# Substitutions in a minibinder against adenosylmethionine decarboxylase

The target is adenosylmethionine decarboxylase from Candidatus Bathyarchaeota archaeon.

Target sequence: MIGVHLIIDGVLHHRVDKEVGIRILTELPALIGMKILAGPLVVEGLPENPGWTGFVIIDKSHIAIHTFHDGNGVCIDVFSCKTFNEEVVSCYLKKHLPLKKVKSQVLERSEK

Starting binder: NNMTEEETEEYIEDVIDEAYELGYRIERKARKMEERGDDPKEVRRQARQAMEFAKSHAEDRIEAALQ

Computed backbone of the complex, before any changes:
């Protein structure tokens, strides 16, 4: 097994600012036992695609958040080269994002 | 809130049931991680954190329903 990929798709009750993204990307790595190596970096999309993208690099791993202000969509990727309890991530996100609907999928990543 | 007293009680029961189910999932994952050879100290730290978040979330939902 090379790693574990947690994929989260949701709809927010209301928009969240980039500062929320910075907070989440700063706090999540430690919750899954990982250290930040670079970032977080959060940037706004082009005017015709309103929302923001955030990214943080951890040890051979990453966390990404994309928001889509037209429809209040949010997509979150947590890829880790170590196993982690995905419920830590899901429970944290339910407290720090105004999630209306959410679904998730865990994929094991391997050479096979 | 605009729920009847009966609707509020039913909602609160659902919140509690969901929290118990979540607790079972958290524990099951922790056991699988230990079985795979993950560091038990870190595994249990993550499980405790998830339980704390789950409990806090359930409490917030119950408090909101009672306002």
């Amino acid at each position: 097994m090379i790693g574990v990929h947690l994929i989260i798709d949701g709809v927010l009750h209301h928009r969240v600012d980039k500062e929320v993204g910075i907070r989440i990307l700063t706090e999540l790595p430690a919750l899954i036992g990982m250290k930040i190596l670079a970032g977080p970096l959060v940037v706004e999309g082009l005017p015709e695609n309103p929302g923001w993208t955030g990214f943080v690099i951890i040890d051979k791993s990453h966390i990404a958040i994309h928001t889509f202000h037209d429809g209040n969509g949010v997509c979150i990727d947590v890829f880790s080269c170590k196993t982690f309890n995905e419920e830590v991530v899901s429970c944290y996100l339910k407290k720090h994002l105004p999630l209306k609907k959410v679904k998730s999928q865990v994929l094991e990543r391997s050479e096979k | 809130n605009n729920m009847t007293e009966e609707e509020t009680e039913e909602y609160i029961e659902d919140v509690i049931d969901e929290a118990y189910e979540l607790g079972y999932r958290i524990e099951r994952k922790a056991r699988k991680m230990e079985e795979r050879g993950d560091d038990p100290k870190e595994v249990r730290r993550q499980a405790r954190q998830a339980m704390e978040f789950a409990k806090s979330h359930a409490e917030d939902r119950i408090e909101a329903a009672l306002q």

All structures are modelled, and each effect comes from comparing predicted interfaces rather than from measurement.

## p.Phe53Glu

Q: What happens when glutamate replaces Phe53 in the binder's second helix?

A: The variant is predicted to bind much worse. Phe53 rests against the target's Leu31, Cys91, Tyr92 and Lys95, whereas with glutamate the binder cannot be placed reliably. This largely nonpolar patch probably suits a ring far better than a charged group that prefers water.

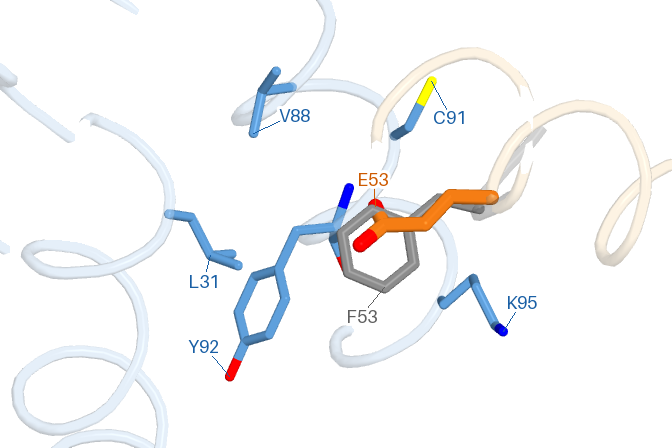
Close-up of p.Phe53Glu, with the old side chain gray, the new one orange, and target Leu31, Val88, Cys91, Tyr92 and Lys95 blue. Throughout, dashed lines are the polar contacts of just the one model drawn; only those that persist from model to model count as bonds in the text.

## p.Phe53Val

Q: How does valine fare at the same position?

A: It is expected to hurt greatly, again leaving no dependable model of the complex. Valine is nonpolar but short, so the patch seems to need the reach and broad face of a ring. The starting design remains the running best.

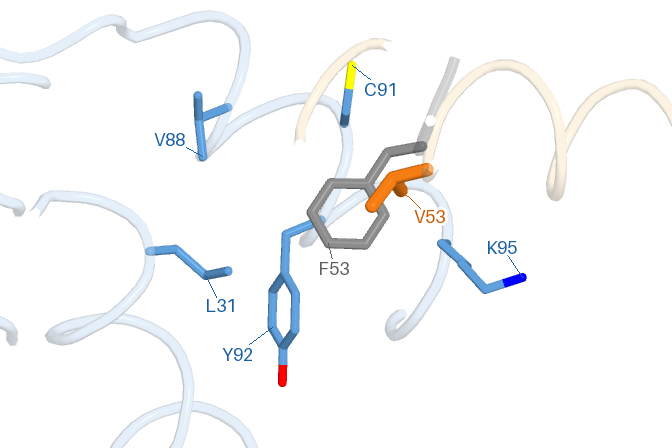
The p.Phe53Val site with target Leu31, Val88, Cys91, Tyr92 and Lys95.

## p.Leu22Lys

Q: What does lysine do in place of Leu22, in the binder's first helix?

A: It is predicted to impair binding and is dropped. Leucine touches target Glu87 and Cys91. Lysine keeps the Cys91 contact but brings its positive charge near target Lys94, so repulsion is a plausible cause.

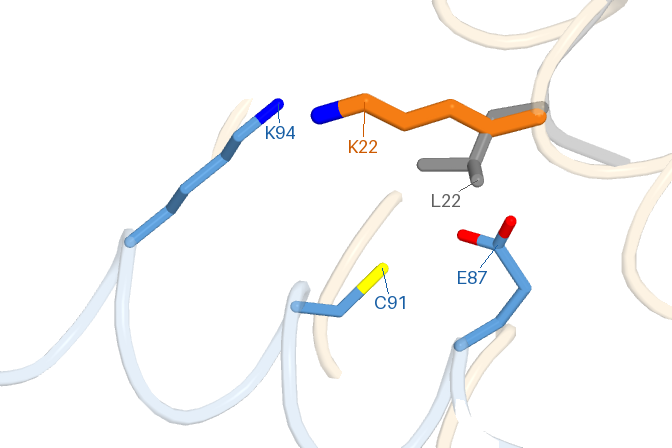
The p.Leu22Lys site with target Glu87, Cys91 and Lys94.

## p.Asp38Thr + p.Ala47Leu

Q: What follows from p.Asp38Thr in the binder's loop together with p.Ala47Leu in its second helix?

A: The pair is predicted to bind far worse and is not kept. Asp38 originally hydrogen-bonds to target Thr83, and Ala47 grazes target Asn85. The variant has no reliable bound position. A lost hydrogen bond or crowding by leucine could be responsible, but the two cannot be separated here.

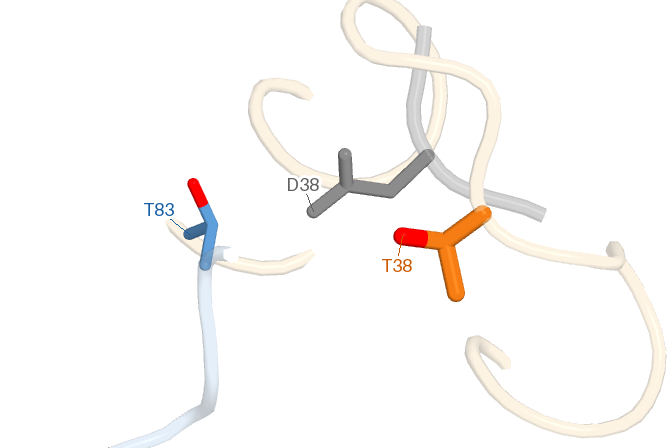
The p.Asp38Thr site with target Thr83.

## p.Leu22Phe

Q: How does an aromatic ring at binder position 22 compare with leucine?

A: Phenylalanine is expected to hurt badly. It lies against target Lys94 instead of Glu87 and Cys91, and binder Ile26 loses its backbone hydrogen bond to target Asn85. The bulkier ring may disturb how the first helix sits. Leucine stays.

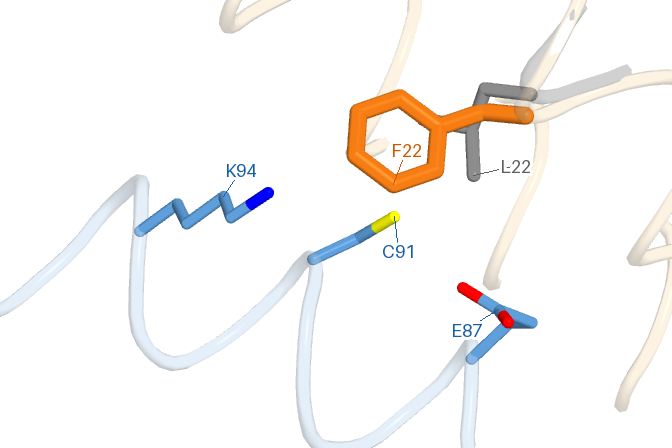
The p.Leu22Phe site with target Glu87, Cys91 and Lys94.

## p.Ala50Gly

Q: What is the effect of trimming Ala50, in the binder's second helix, to glycine?

A: This is predicted to improve binding, and the variant becomes the running best. Alanine presses against target Glu87 and Val88, while glycine only brushes Val88 and Cys91. Binder Ile26 gains contact with target Val88, although binder Leu22 leaves target Glu87 and binder Gln46 loses its hydrogen bond to the backbone of target Ile32. Glycine usually costs helix stability, but removing the methyl group may let the neighbouring side chains settle more snugly.

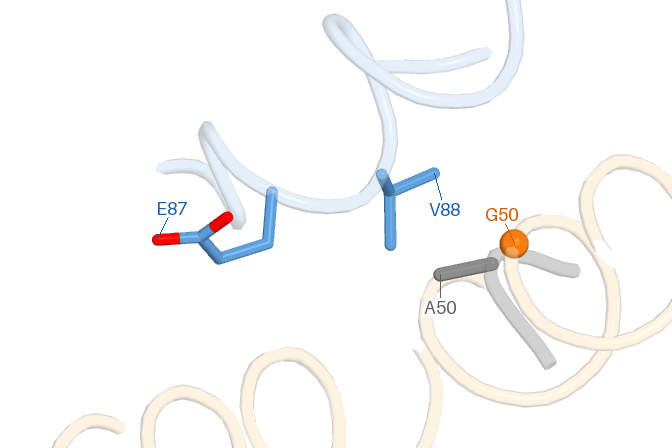
The p.Ala50Gly site with target Glu87 and Val88.

## p.Arg36Asp

Q: With Gly50 in place, what does reversing the charge of Arg36 in the binder's first helix do?

A: The variant is predicted to bind better. Arginine forms a salt bridge with target Glu108, whereas aspartate has no lasting target contact. The bridge from binder Arg25 to target Glu87 also disappears, so the contacts do not explain the gain. The running best now carries p.Arg36Asp + p.Ala50Gly.

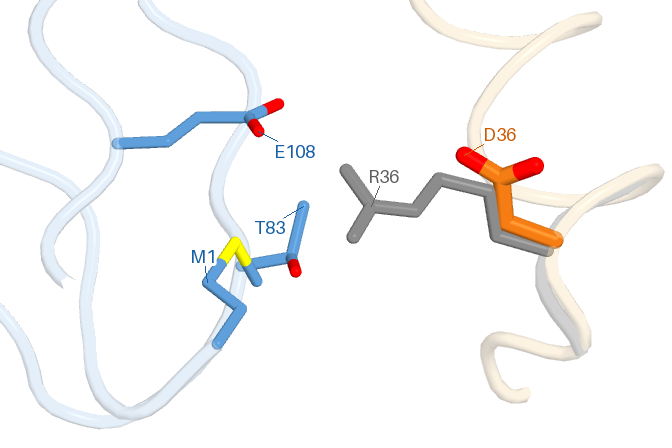
The p.Arg36Asp site with target Met1, Thr83 and Glu108.

## p.Lys29Arg

Q: What happens when Lys29, in the binder's first helix, becomes arginine?

A: Predicted binding is about the same. Both side chains lie along target Asn85 and Glu86 and pair with the negative charge of Glu86. Arginine adds a hydrogen bond to the backbone of target Phe84 without evident benefit, so lysine stays.

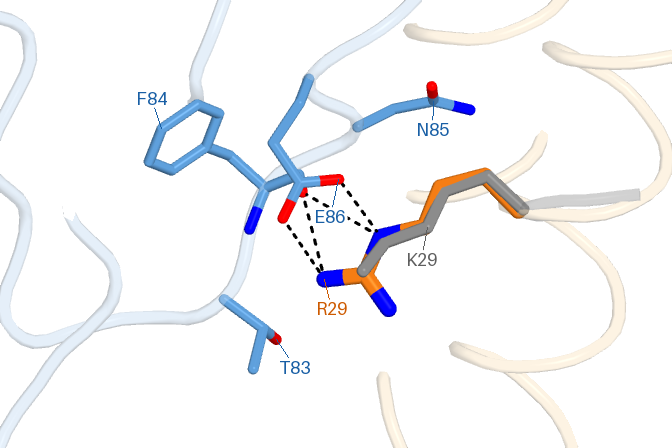
The p.Lys29Arg site with target Thr83, Phe84, Asn85 and Glu86.

## p.Arg28Asp

Q: How does the binder respond to aspartate in place of its neighbouring Arg28?

A: Little change in binding is expected. Neither residue makes steady contact with the target. Binder Arg25 regains its salt bridge with target Glu87 but also approaches the positive target Lys94, and these effects may offset each other. The substitution is not kept.

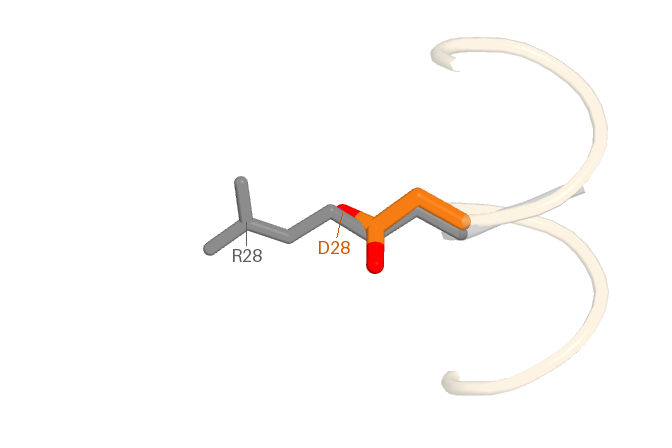
The p.Arg28Asp site, with no target residue near enough to draw.

## p.Gln46Met + p.Gly50Tyr

Q: What comes of combining p.Gln46Met and p.Gly50Tyr in the binder's second helix?

A: Together they are predicted to impair binding severely, and both are dropped. Gln46 contacts target Ile32 and hydrogen-bonds to the backbone of target Asn85, while Gly50 skims target Val88 and Cys91. The variant yields no trustworthy complex. Methionine cannot replace that hydrogen bond, and tyrosine may be too large for the space, but neither is tested alone.

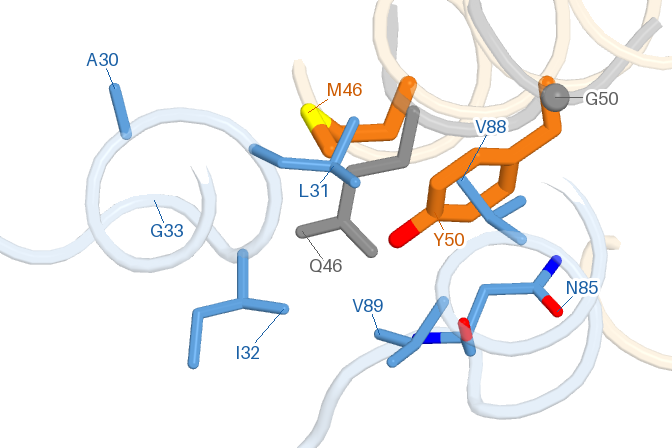
The p.Gln46Met + p.Gly50Tyr variant laid onto the earlier design's pose, with target Ala30, Leu31, Ile32, Gly33, Asn85, Val88 and Val89.

## p.Lys29Tyr

Q: How does tyrosine fare at binder position 29?

A: The variant is predicted to bind much worse and is set aside. Lysine contacts target Asn85 and forms a salt bridge with Glu86, but with tyrosine the binder's placement becomes uncertain. A rigid ring may fit poorly where the flexible chains of lysine and arginine lie comfortably.

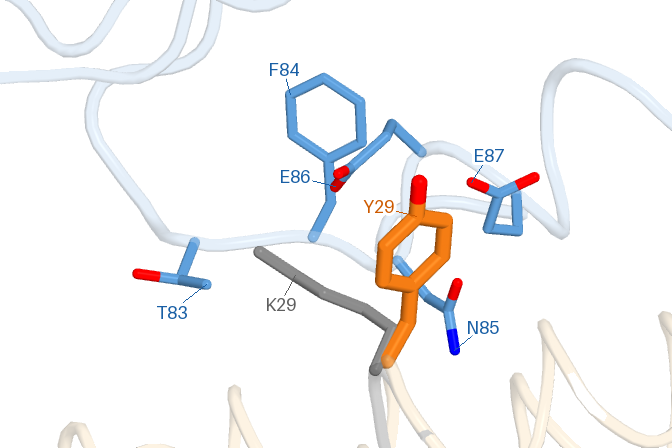
The p.Lys29Tyr variant laid onto the earlier design's pose, with target Thr83, Phe84, Asn85, Glu86 and Glu87.

## p.Asp38Thr + p.His57Asp

Q: What if p.Asp38Thr in the binder's loop is paired with p.His57Asp in its second helix?

A: The pair is expected to hurt greatly and is not kept. Position 38 only grazes target Thr83, before and after. His57 leans on target Lys94 and Lys95, but aspartate holds neither, despite its complementary charge. Binder Ile26, Phe53 and Asp60 also lose contacts with target Glu87, His96 and Lys95, respectively, though binder Arg25 regains its bridge to Glu87. The losses suggest a role for position 57 without isolating it.

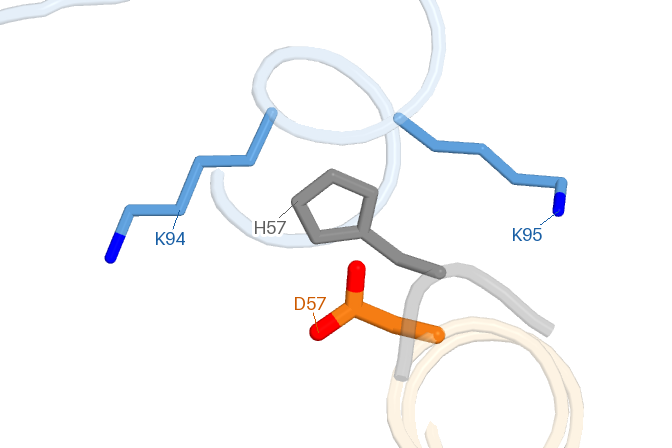
The p.His57Asp site with target Lys94 and Lys95.

## p.Met33Phe + p.Asp60Tyr

Q: What do aromatic rings do in place of Met33 in the binder's first helix and Asp60 in its second?

A: They are predicted to impair binding sharply. Methionine spans target Thr83, Phe84 and Asn85, while phenylalanine misses Thr83. Tyr60 gives up the salt bridge to target Lys95 and finds no steady partner, and binder Phe53 parts from target His96. Either substitution could contribute, and neither is kept.

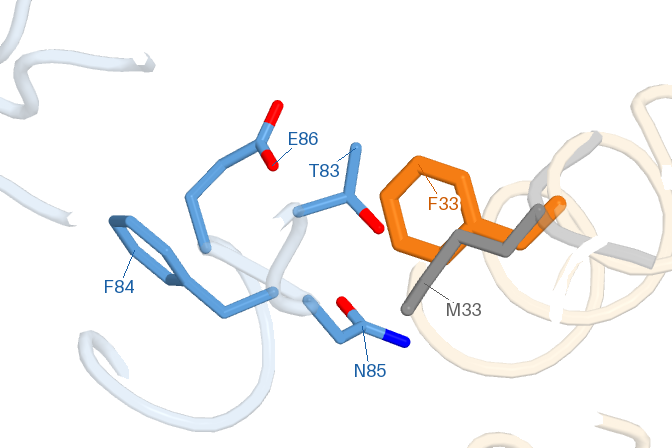
The p.Met33Phe site with target Thr83, Phe84, Asn85 and Glu86.

## p.Ala54Val

Q: What results from enlarging Ala54, in the binder's second helix, to valine?

A: Binding is predicted to stay roughly level. Valine turns a glancing contact with target Cys91 into a fuller one, while binder Phe53 gains target Val88 and loses His96. This looks like an even trade in packing, and alanine stays.

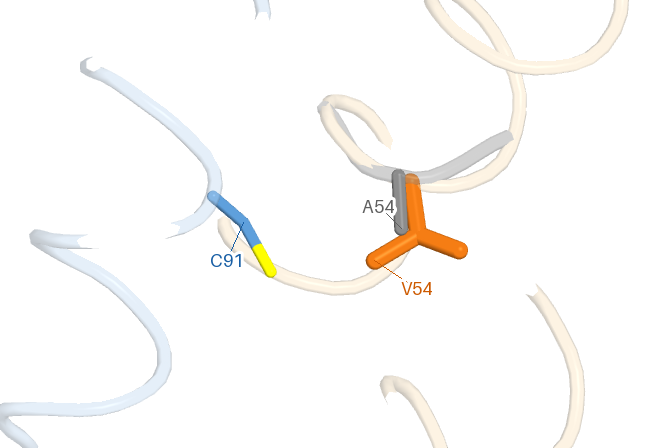
The p.Ala54Val site with target Cys91.

## p.Leu22Gln + p.Phe53Tyr

Q: How does the binder fare with p.Leu22Gln in its first helix and p.Phe53Tyr in its second?

A: It is predicted to bind better, and both substitutions join the running best. Gln22 keeps leucine's contact with target Cys91, adding neither a charge nor a ring. Tyr53 retains target Cys91, Tyr92 and His96 and exchanges Leu31 for Lys95. Binder Arg25 recovers its bridge to target Glu87 while nearing target Lys94. A ring with a polar tip may suit this partly polar patch, but the gain belongs to the pair.

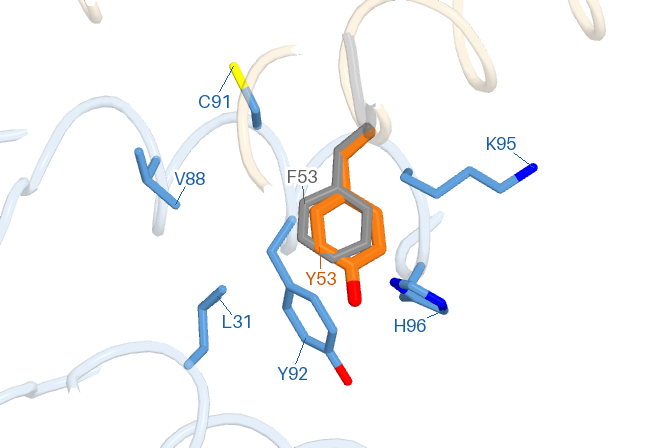
The p.Phe53Tyr site with target Leu31, Val88, Cys91, Tyr92, Lys95 and His96.

## p.Lys29Leu

Q: What happens when uncharged leucine replaces binder Lys29?

A: It is expected to make little difference and is not kept. Leucine gives up the salt bridge with target Glu86 and sits against Asn85 and Glu87. At target Thr83, binder Asp38 gains a hydrogen bond as binder Met33 loses contact. The charge at position 29 thus seems dispensable, suggesting that tyrosine's problem is its shape.

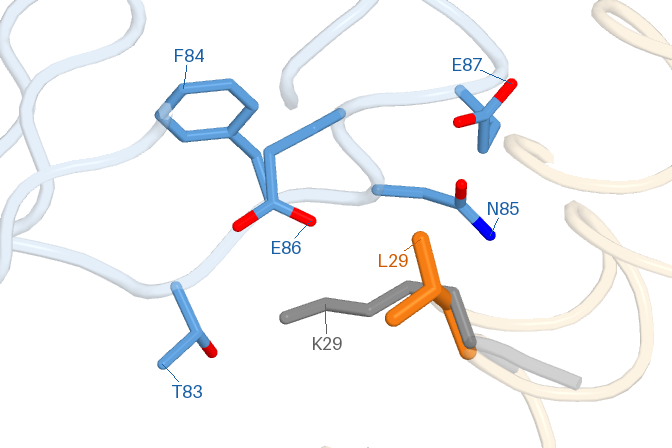
The p.Lys29Leu site with target Thr83, Phe84, Asn85, Glu86 and Glu87.

## p.Lys29Arg + p.Gly50Phe

Q: What is the effect of p.Lys29Arg in the binder's first helix together with p.Gly50Phe in its second?

A: The variant is predicted to bind far worse and is dropped. Beforehand, Lys29 meets target Asn85 and Glu86, and Gly50 lightly touches target Val88 and Cys91. Afterwards, no convincing bound arrangement emerges. Since arginine alone is neutral in an earlier design, crowding by the ring at position 50 is the likelier cause.

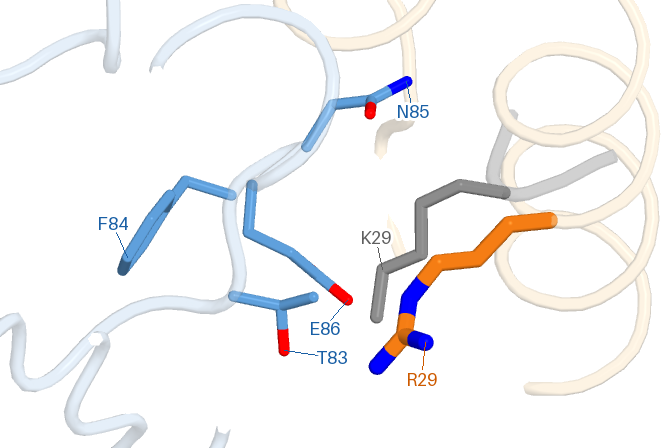
The p.Lys29Arg site, with the variant laid onto the earlier design's pose, beside target Thr83, Phe84, Asn85 and Glu86.

## p.Leu22Gln + p.Arg36Asp + p.Ala50Gly + p.Phe53Tyr

The overall best design carries these four substitutions. Its interface is modelled with confidence, and it is predicted to bind far better than the start.

Final binder: NNMTEEETEEYIEDVIDEAYEQGYRIERKARKMEEDGDDPKEVRRQARQGMEYAKSHAEDRIEAALQ

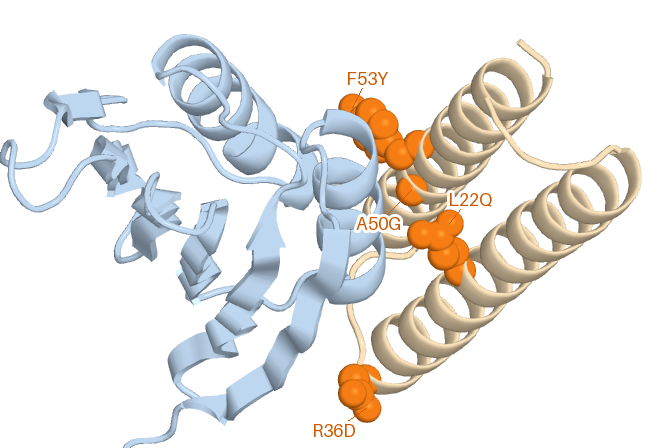
The whole final complex, with the target pale blue, the binder pale orange, and side chains that differ from the start as orange spheres.

On the binder's second helix, the predictions favor an aromatic ring at position 53, against target Cys91, Tyr92, Lys95 and His96, and glycine at position 50, opposite target Val88. They also favor keeping Gln46 for the backbone of target Asn85, and His57 and Asp60 for target Lys95, though these three are changed only in pairs.

On the first helix, they favor a medium-sized, uncharged side chain at position 22, beside target Cys91, and a nonaromatic one such as lysine, arginine or leucine at 29. Binder Ile26 and Met33 supply nonpolar packing along the target from Thr83 to Cys91. Aspartate is preferred to arginine at 36, for reasons the contacts leave open.

The predictions argue against glutamate or valine at binder position 53, lysine or phenylalanine at 22, tyrosine at 29 and, on the evidence of paired substitutions, large rings at 50.